Mutations in a minibinder against a Halomonas EscE/YscE/SsaE co-chaperone

The target is the EscE/YscE/SsaE family type III secretion system needle protein co-chaperone from Halomonas.

Target sequence: MNNLNMAGEMSSHDPLLSESLEQRLVQAKLLLDDLERNSSSKDMGALSAARVEFALAARALADELIAQGQQGRERGD

Starting binder sequence: SPAMKEFLKILAASKKLFADYQDVLINMDSYSKETLIAKLESLKKNKKEIVSLLEKVDLEDEKNKKDARKLIIIHKLLIDEAKKIIKEKKA

The predicted pose of the binder on its target:
């Protein structure tokens, strides 16, 4: 659990979509950490899939942050 | 505002970097260790730019500050994972 502050921020105020995407990233990180920690029986297929999912979750959250920023710009008119 | 324009540029750069990183992971056999190192360095550079933005420019909007901090955390997580992958890759 490398980002306790991020988990706390996710639970504080955000819209349901943003919260869902943050939870996806947290869950992907937890799974990835678990797979890396249990290296004595490391399943390379599972590890590869977890790394891809982690990158996907990061991208999905970034896309949502960008969309919200663009929405704010339009309203700022 | 100049601050908001810079923030939007950083958001777009982050989006591109994350998509590029995802592509490398999906197609890892097609990419060299040197390519992974280059992606790591790009993530580090972009993270530094976000940190610099928060230090030098008042984004006034608390949501934008929180979003910038979230992006810094995301970059750190991807950087840490990329380092592990690079250590595992022999070529």

Every structure and outcome described here is a computational prediction, not a measurement.

Step 1 applies L71R+I73Y+L78A+E81F to helix 3 of the starting binder, our initial baseline. Binder L71 rests on target A62 and L65, L78 on F54 and A58, and I73 has no regular partner. Binder E81 touches target L32 and pairs with R51, close to the like-charged E36. The variant underperforms badly in silico, with no reliable pose to inspect. Losing two interface leucines and a salt bridge is a plausible cause, but the effects cannot be separated.

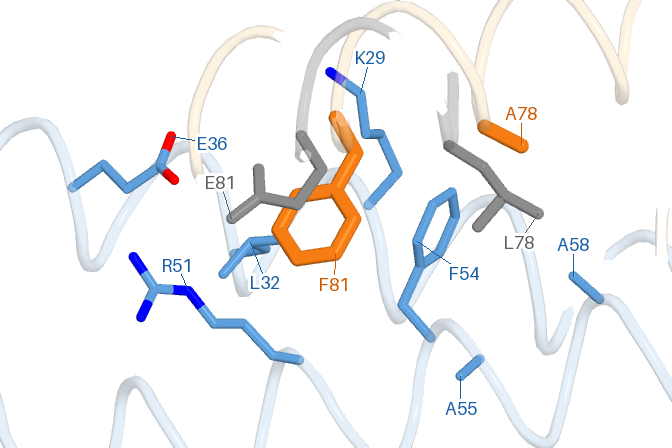
Binder E81F and L78A, with old side chains in gray, new ones in orange, and target residues including L32, R51, F54 and A58 in blue. Each close-up shows one of several predicted models, with close polar atoms joined by dashes; the text goes by what most predictions agree on, which may be fewer bonds.

Step 2 is K70H+L71W+I73Q+E81N, which revisits three of those positions and also replaces binder K70, the salt-bridge partner of target E22. It too falls far below the baseline in silico, and the binder cannot be placed with confidence. A tryptophan may be too bulky for the leucine's site, and the lost charge pairs may add to the cost.

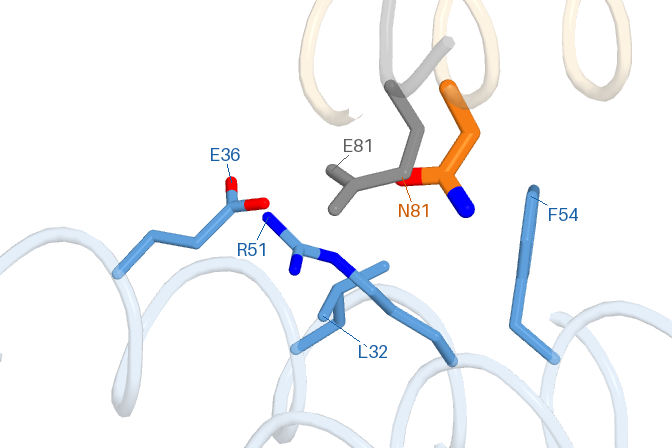
Binder E81N with target L32, E36, R51 and F54.

In step 3, K70N+I85D changes the lysine paired with target E22 and the isoleucine lying against target R51. This pair underperforms in silico. Binder N70 hydrogen-bonds to E22 and touches L65, while D85 forms a salt bridge with R51 but sits near target E36. Repulsion there, or the loss of nonpolar packing, may outweigh the new ion pair.

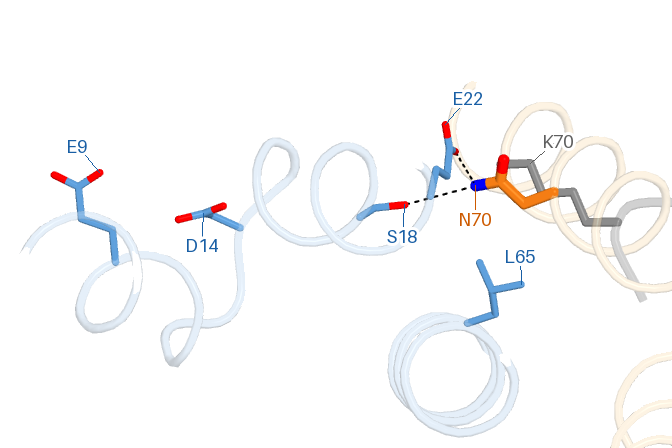
Binder K70N beside target S18, E22 and L65.

Step 4 makes F18K+I85T. In binder helix 1, F18 lies across target R59 and A62, while I85 contacts target R51. The baseline outperforms this variant by a wide margin in silico, and no dependable pose emerges. I suspect the exchange of an aromatic ring for a positive charge beside R59, although the threonine could contribute.

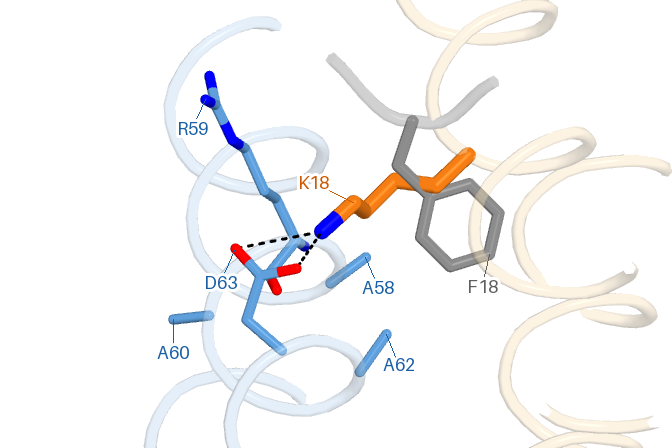
Binder F18K with target A58, R59, A62 and D63.

Step 5 combines A19W+K63H+K70N+I73M. Binder A19 touches target R59, K63 hydrogen-bonds to Q68, K70 pairs with E22, and I73 is unengaged. In silico, the combination underperforms. Binder W19 lies against R59, and N70 and M73 both reach E22, but the salt bridge is gone and H63 lets go of Q68. Binder Y21 and I74 also lose target A55 and A58, respectively, so the cost may be spread over the interface.

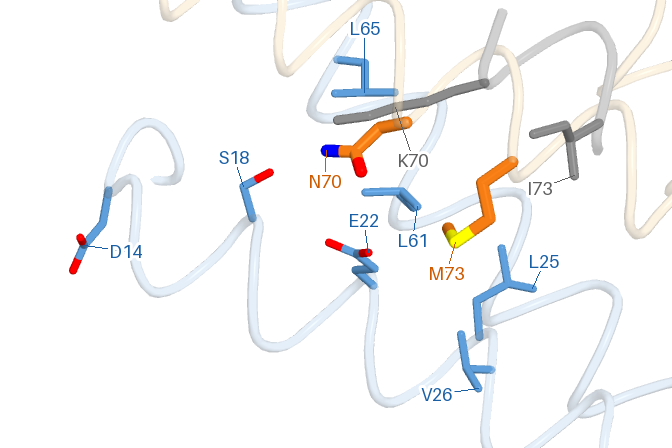
Binder K70N and I73M near target E22, L25, L61 and L65.

Step 6 introduces L25I+N27S+K63Q+K70R. Binder L25 sits on target R51 and V52, N27 makes no lasting contact, and K63 and K70 engage target Q68 and E22. This set outperforms the start in silico and becomes the baseline. Binder I25 adds target A55 to the leucine's contacts, and R70 keeps the E22 salt bridge while hydrogen-bonding to S18 and touching L65. Binder Q63 only grazes Q68, and S27 stays free. This comparison alone cannot assign the credit.

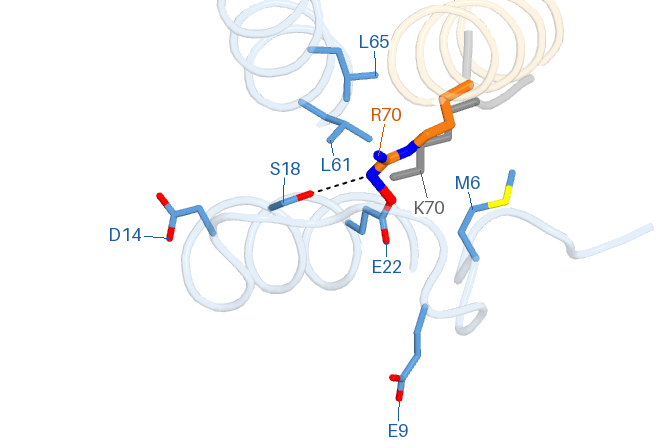
Binder K70R with target S18, E22, L61 and L65.

Step 7, S27N+R70K, reverts the binder's unengaged S27 and the arginine that spans target S18, E22 and L65. The result outperforms the baseline in silico and replaces it, leaving L25I+K63Q as the mutations carried forward. Binder K70 retains E22 and L65 without the bond to S18, and N27 stays off the target. That extra hydrogen bond seems dispensable, though the contacts do not explain the gain.

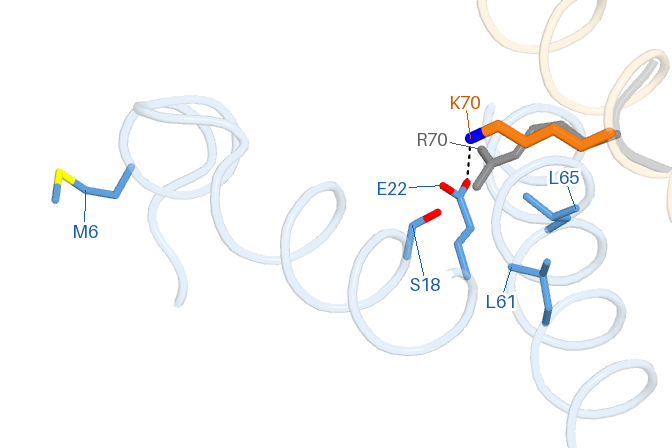
Binder R70K alongside target S18, E22 and L65.

Step 8 is the single mutation I74W, at a helix 3 position that rests on target L61 and A62. It underperforms severely in silico. The indole contacts target L25, V26, K29 and F54 instead, the pose shifts, and binder Q22 loses target L56. The ring probably cannot fit where the isoleucine sits, so its new contacts come at the expense of the original arrangement.

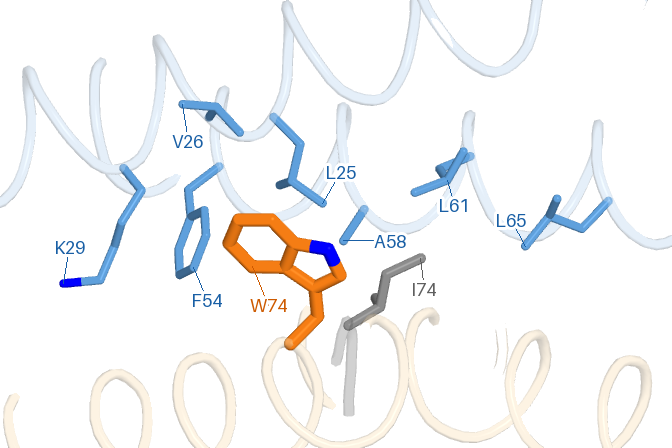
Binder I74W among target L25, V26, K29, F54 and L61.

In step 9, I25L returns leucine to the binder position touching target R51, V52 and A55. The reversion underperforms in silico, so I25 stays. Leucine keeps R51 and V52 but misses A55, and farther away binder L8 loses target Q70. This isolates a benefit of isoleucine, whose beta-branched shape presumably fits this patch better at the same side-chain volume.

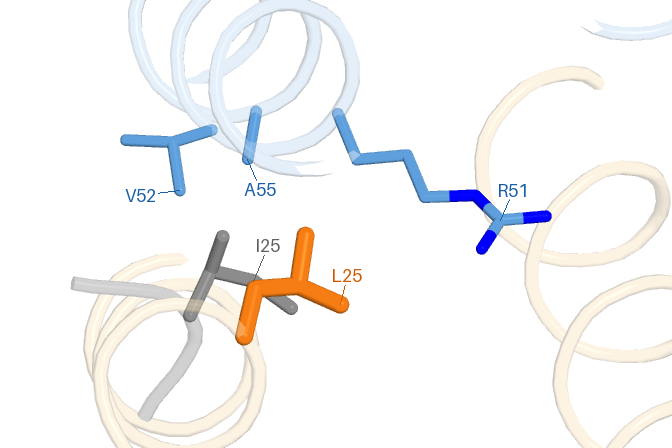
Binder I25L with target R51, V52 and A55.

Step 10 tries I74F, again replacing the isoleucine on target L61 and A62. The baseline far outperforms it in silico. Binder F74 keeps L61 and reaches target M10 and L25, but binder Q22, I26 and L77 lose target L56, V52 and K29, respectively. Losses on both binder helices suggest that a ring here keeps them from seating properly.

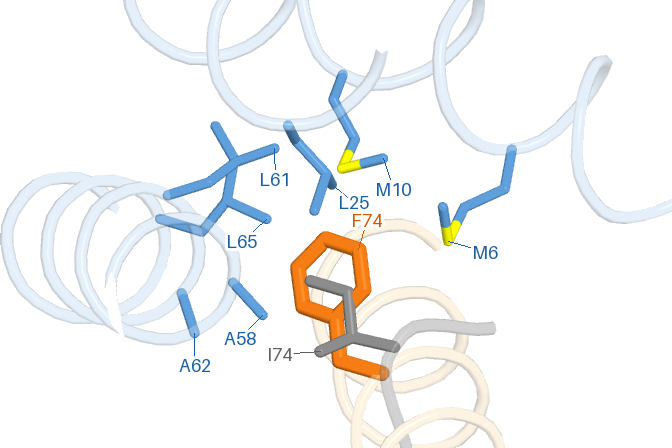
Binder I74F amid target M10, L25, L61 and A62.

Step 11 takes A19W alone, enlarging a helix 1 alanine that only brushes target R59 in this baseline. Performance in silico is essentially unchanged, and the alanine stays. The tryptophan does lie against R59, but this is probably a rim position where added surface counts for little.

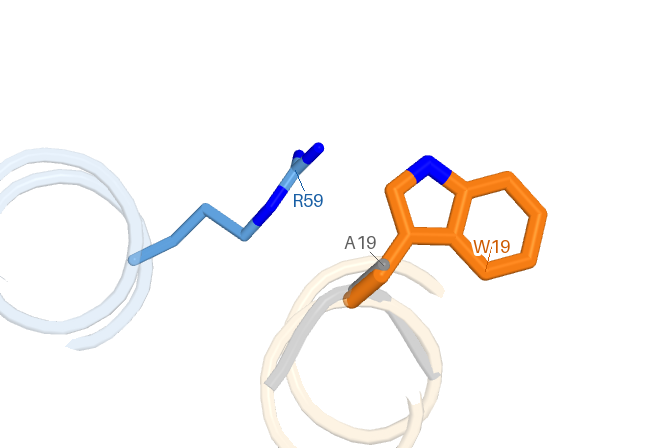
Binder A19W next to target R59.

In step 12, K70A trims the lysine that pairs with target E22 and leans on L65. The variant runs level with the baseline in silico and is not adopted. Alanine has no salt bridge and hardly reaches L65, which suggests that the ion pair contributes little, as is common when water can compete for the charges. It also makes that salt bridge a weaker explanation for steps 2, 3 and 5.

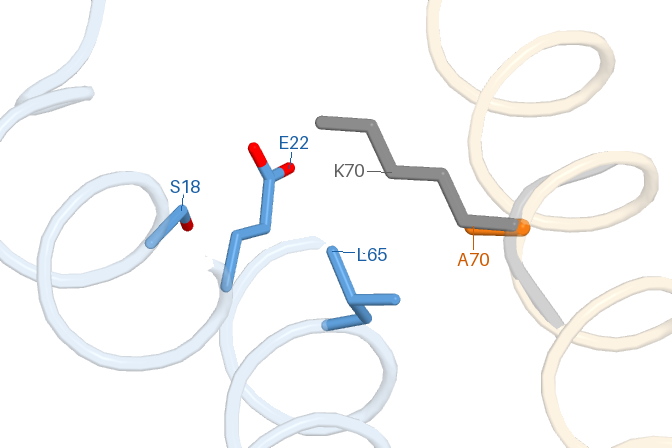
Binder K70A with target S18, E22 and L65.

Step 13 makes D67I in helix 3, where the aspartate is now in marginal contact with target L65. The mutation outperforms the baseline in silico and is carried forward. Binder I67 settles against target L65 and Q68. Elsewhere, binder K15 gains a salt bridge to target D63, Q22 packs against R59, and Q63 hydrogen-bonds to Q68. A likely reason is that an uncharged side chain can approach this partly nonpolar surface without the cost of stripping water from a carboxylate.

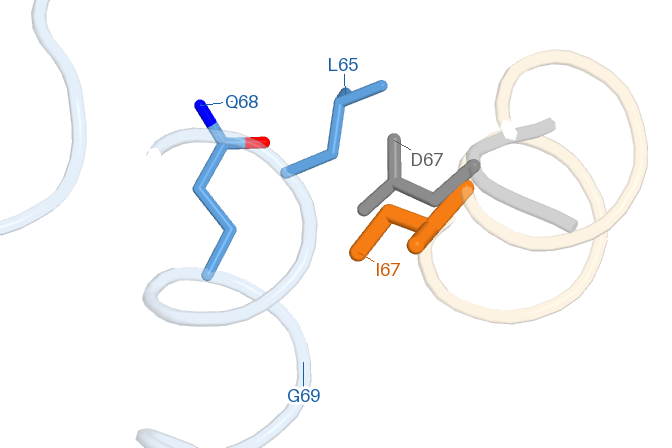
Binder D67I beside target L65, Q68 and G69.

Step 14 is A13F, at a helix 1 position with no consistent target contact. It neither outperforms nor underperforms in silico, and the baseline stands. The phenylalanine stays clear of the target, which probably explains the tolerance. Other contacts trade off, with binder F18 gaining target I66, for example, while binder K15 loses its salt bridge.

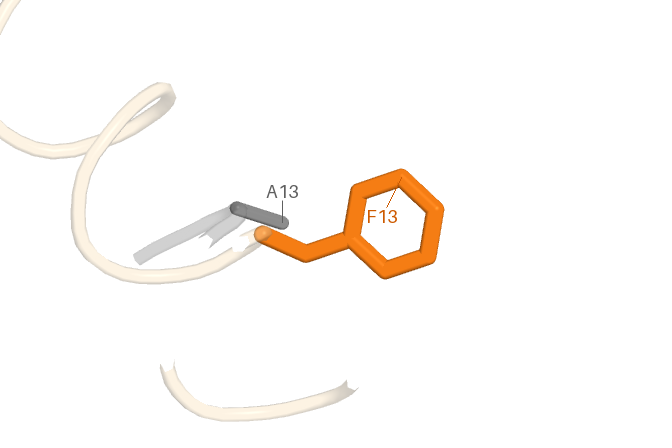
Binder A13F, with no target residue near enough to be drawn.

In step 15, A19S adds a hydroxyl to the alanine that skims target R59. The two designs perform about equally in silico, so A19 is kept. Serine makes the same glancing contact. Together with the tryptophan result, this points to a position fairly indifferent to size and polarity.

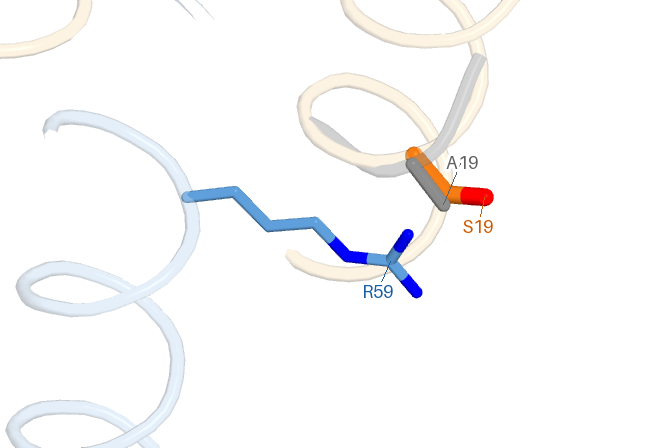
Binder A19S with target R59.

Step 16 tests L71R by itself, replacing a leucine nestled against target A62, L65 and I66. In silico it underperforms heavily. The arginine hydrogen-bonds to the A62 backbone and still touches A62 and I66, but loses L65, while binder L11 and Y21 lose target G69 and A55. A hydrogen bond is probably poor compensation for putting a charge into this hydrophobic patch. The same mutation could account for much of step 1.

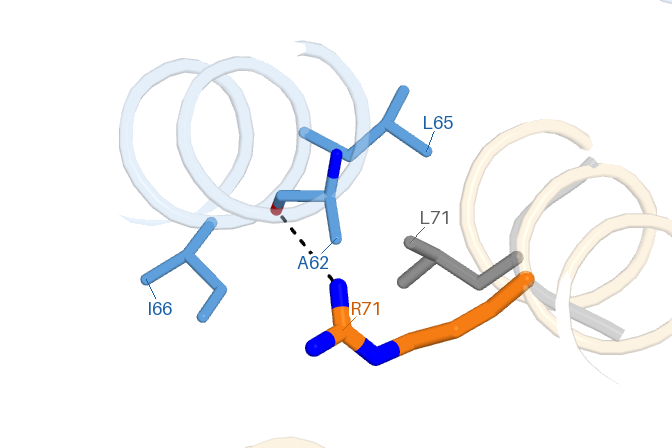
Binder L71R against target A62, L65 and I66.

Step 17 brings F7Y+S14K+K15I+I74Y. Binder F7 and S14 lightly touch target G69 and I66, respectively, K15 pairs with D63 and lies on I66, and I74 covers A58, L61 and A62. The variant underperforms by a large margin in silico. In a shifted pose, binder Y7 meets target G69 and R73, K14 takes over the D63 salt bridge, I15 is disengaged, and Y74 contacts L25, L61 and L65. Binder L11 comes away from I66 and G69. Given the other aromatics at position 74, that tyrosine is my main suspect, though it is not isolated here.

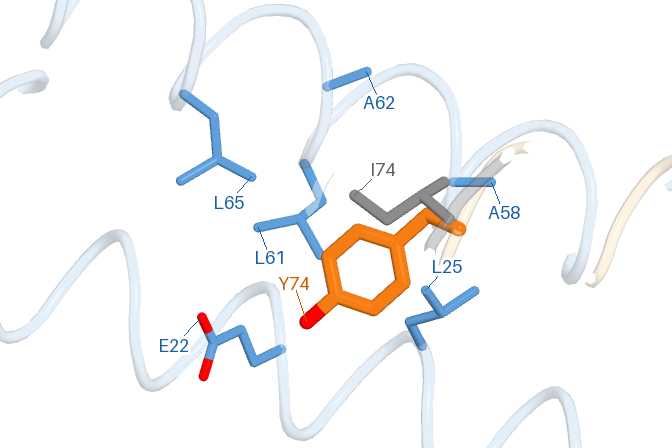
Binder I74Y with target L25, A58, L61, A62 and L65.

Step 18 is M28S+I67H. Binder M28 just reaches target R51, and I67 rests on L65 and Q68. The pair roughly matches the baseline in silico and is not retained. Binder S28 leaves the target, while H67 packs against Q68 and hydrogen-bonds to it as binder Q63 loses its own bond. Unless the two mutations offset each other, the gain in step 13 may owe more to removing the acid or engaging Q68 than to isoleucine specifically.

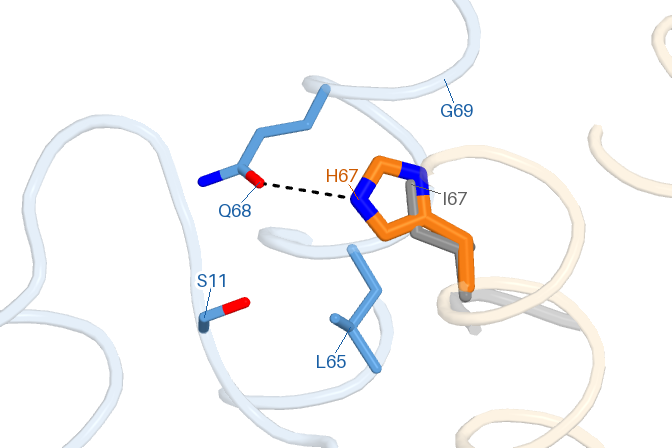
Binder I67H near target L65, Q68 and G69.

Step 19 makes M4S+L8E+L77A+K83E. Binder M4 grazes target G69 and R73, L8 lies on Q70 and R73, L77 touches K29, and K83 has no stable partner. The outcome in silico is about even, leaving the baseline in place. Binder E8 forms a salt bridge with R73, S4 and A77 make only faint contacts, and E83 remains free. These positions seem permissive, although the new ion pair could mask some lost packing.

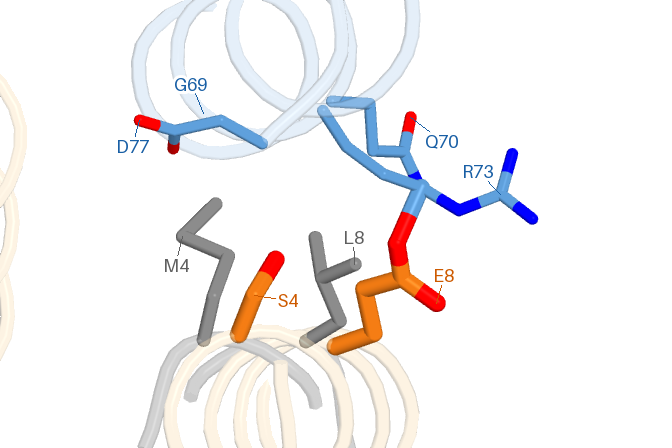
Binder L8E and M4S with target G69, Q70, R73 and D77.

The best design overall is the one from step 13, which carries L25I+K63Q+D67I. It far outperforms the start in silico, and its interface is predicted with confidence.

Final binder sequence: SPAMKEFLKILAASKKLFADYQDVIINMDSYSKETLIAKLESLKKNKKEIVSLLEKVDLEDEQNKKIARKLIIIHKLLIDEAKKIIKEKKA

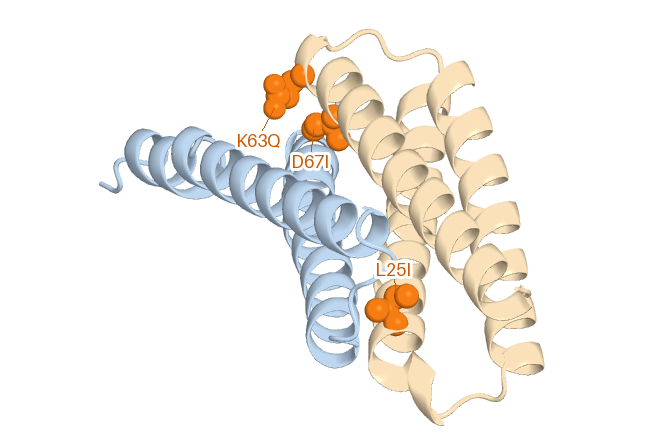
The whole final complex, with the target in pale blue, the binder in pale orange, and side chains that differ from the start as orange spheres.

The predictions favor a binder whose helices 1 and 3 lay closely fitting nonpolar side chains along the target helix from R51 to I66. The clearest preferences are for binder L71 against target A62, L65 and I66, binder I74 against A58, L61 and A62, and isoleucine over leucine at binder position 25, where it reaches target A55. At binder position 67, isoleucine is favored over aspartate beside target L65 and Q68, and histidine appears acceptable. Binder F18 on target A62 and L78 on F54 and A58 look worth keeping, though they change only in combinations.

Around this core, the modelled complex pairs binder E81 and E88 with target R51, K84 with D33 and E36, and K15 with D63. Binder I85 rests on target R51, and binder Q22 and Q63 hydrogen-bond to R59 and Q68. None of these is tested alone, and the salt bridge from binder K70 appears expendable. Binder positions 13 and 19 accept the substitutions tried without benefit. Above all, the predictions disfavor an aromatic ring at binder position 74 and an arginine at 71, where new local contacts come with losses elsewhere along the interface.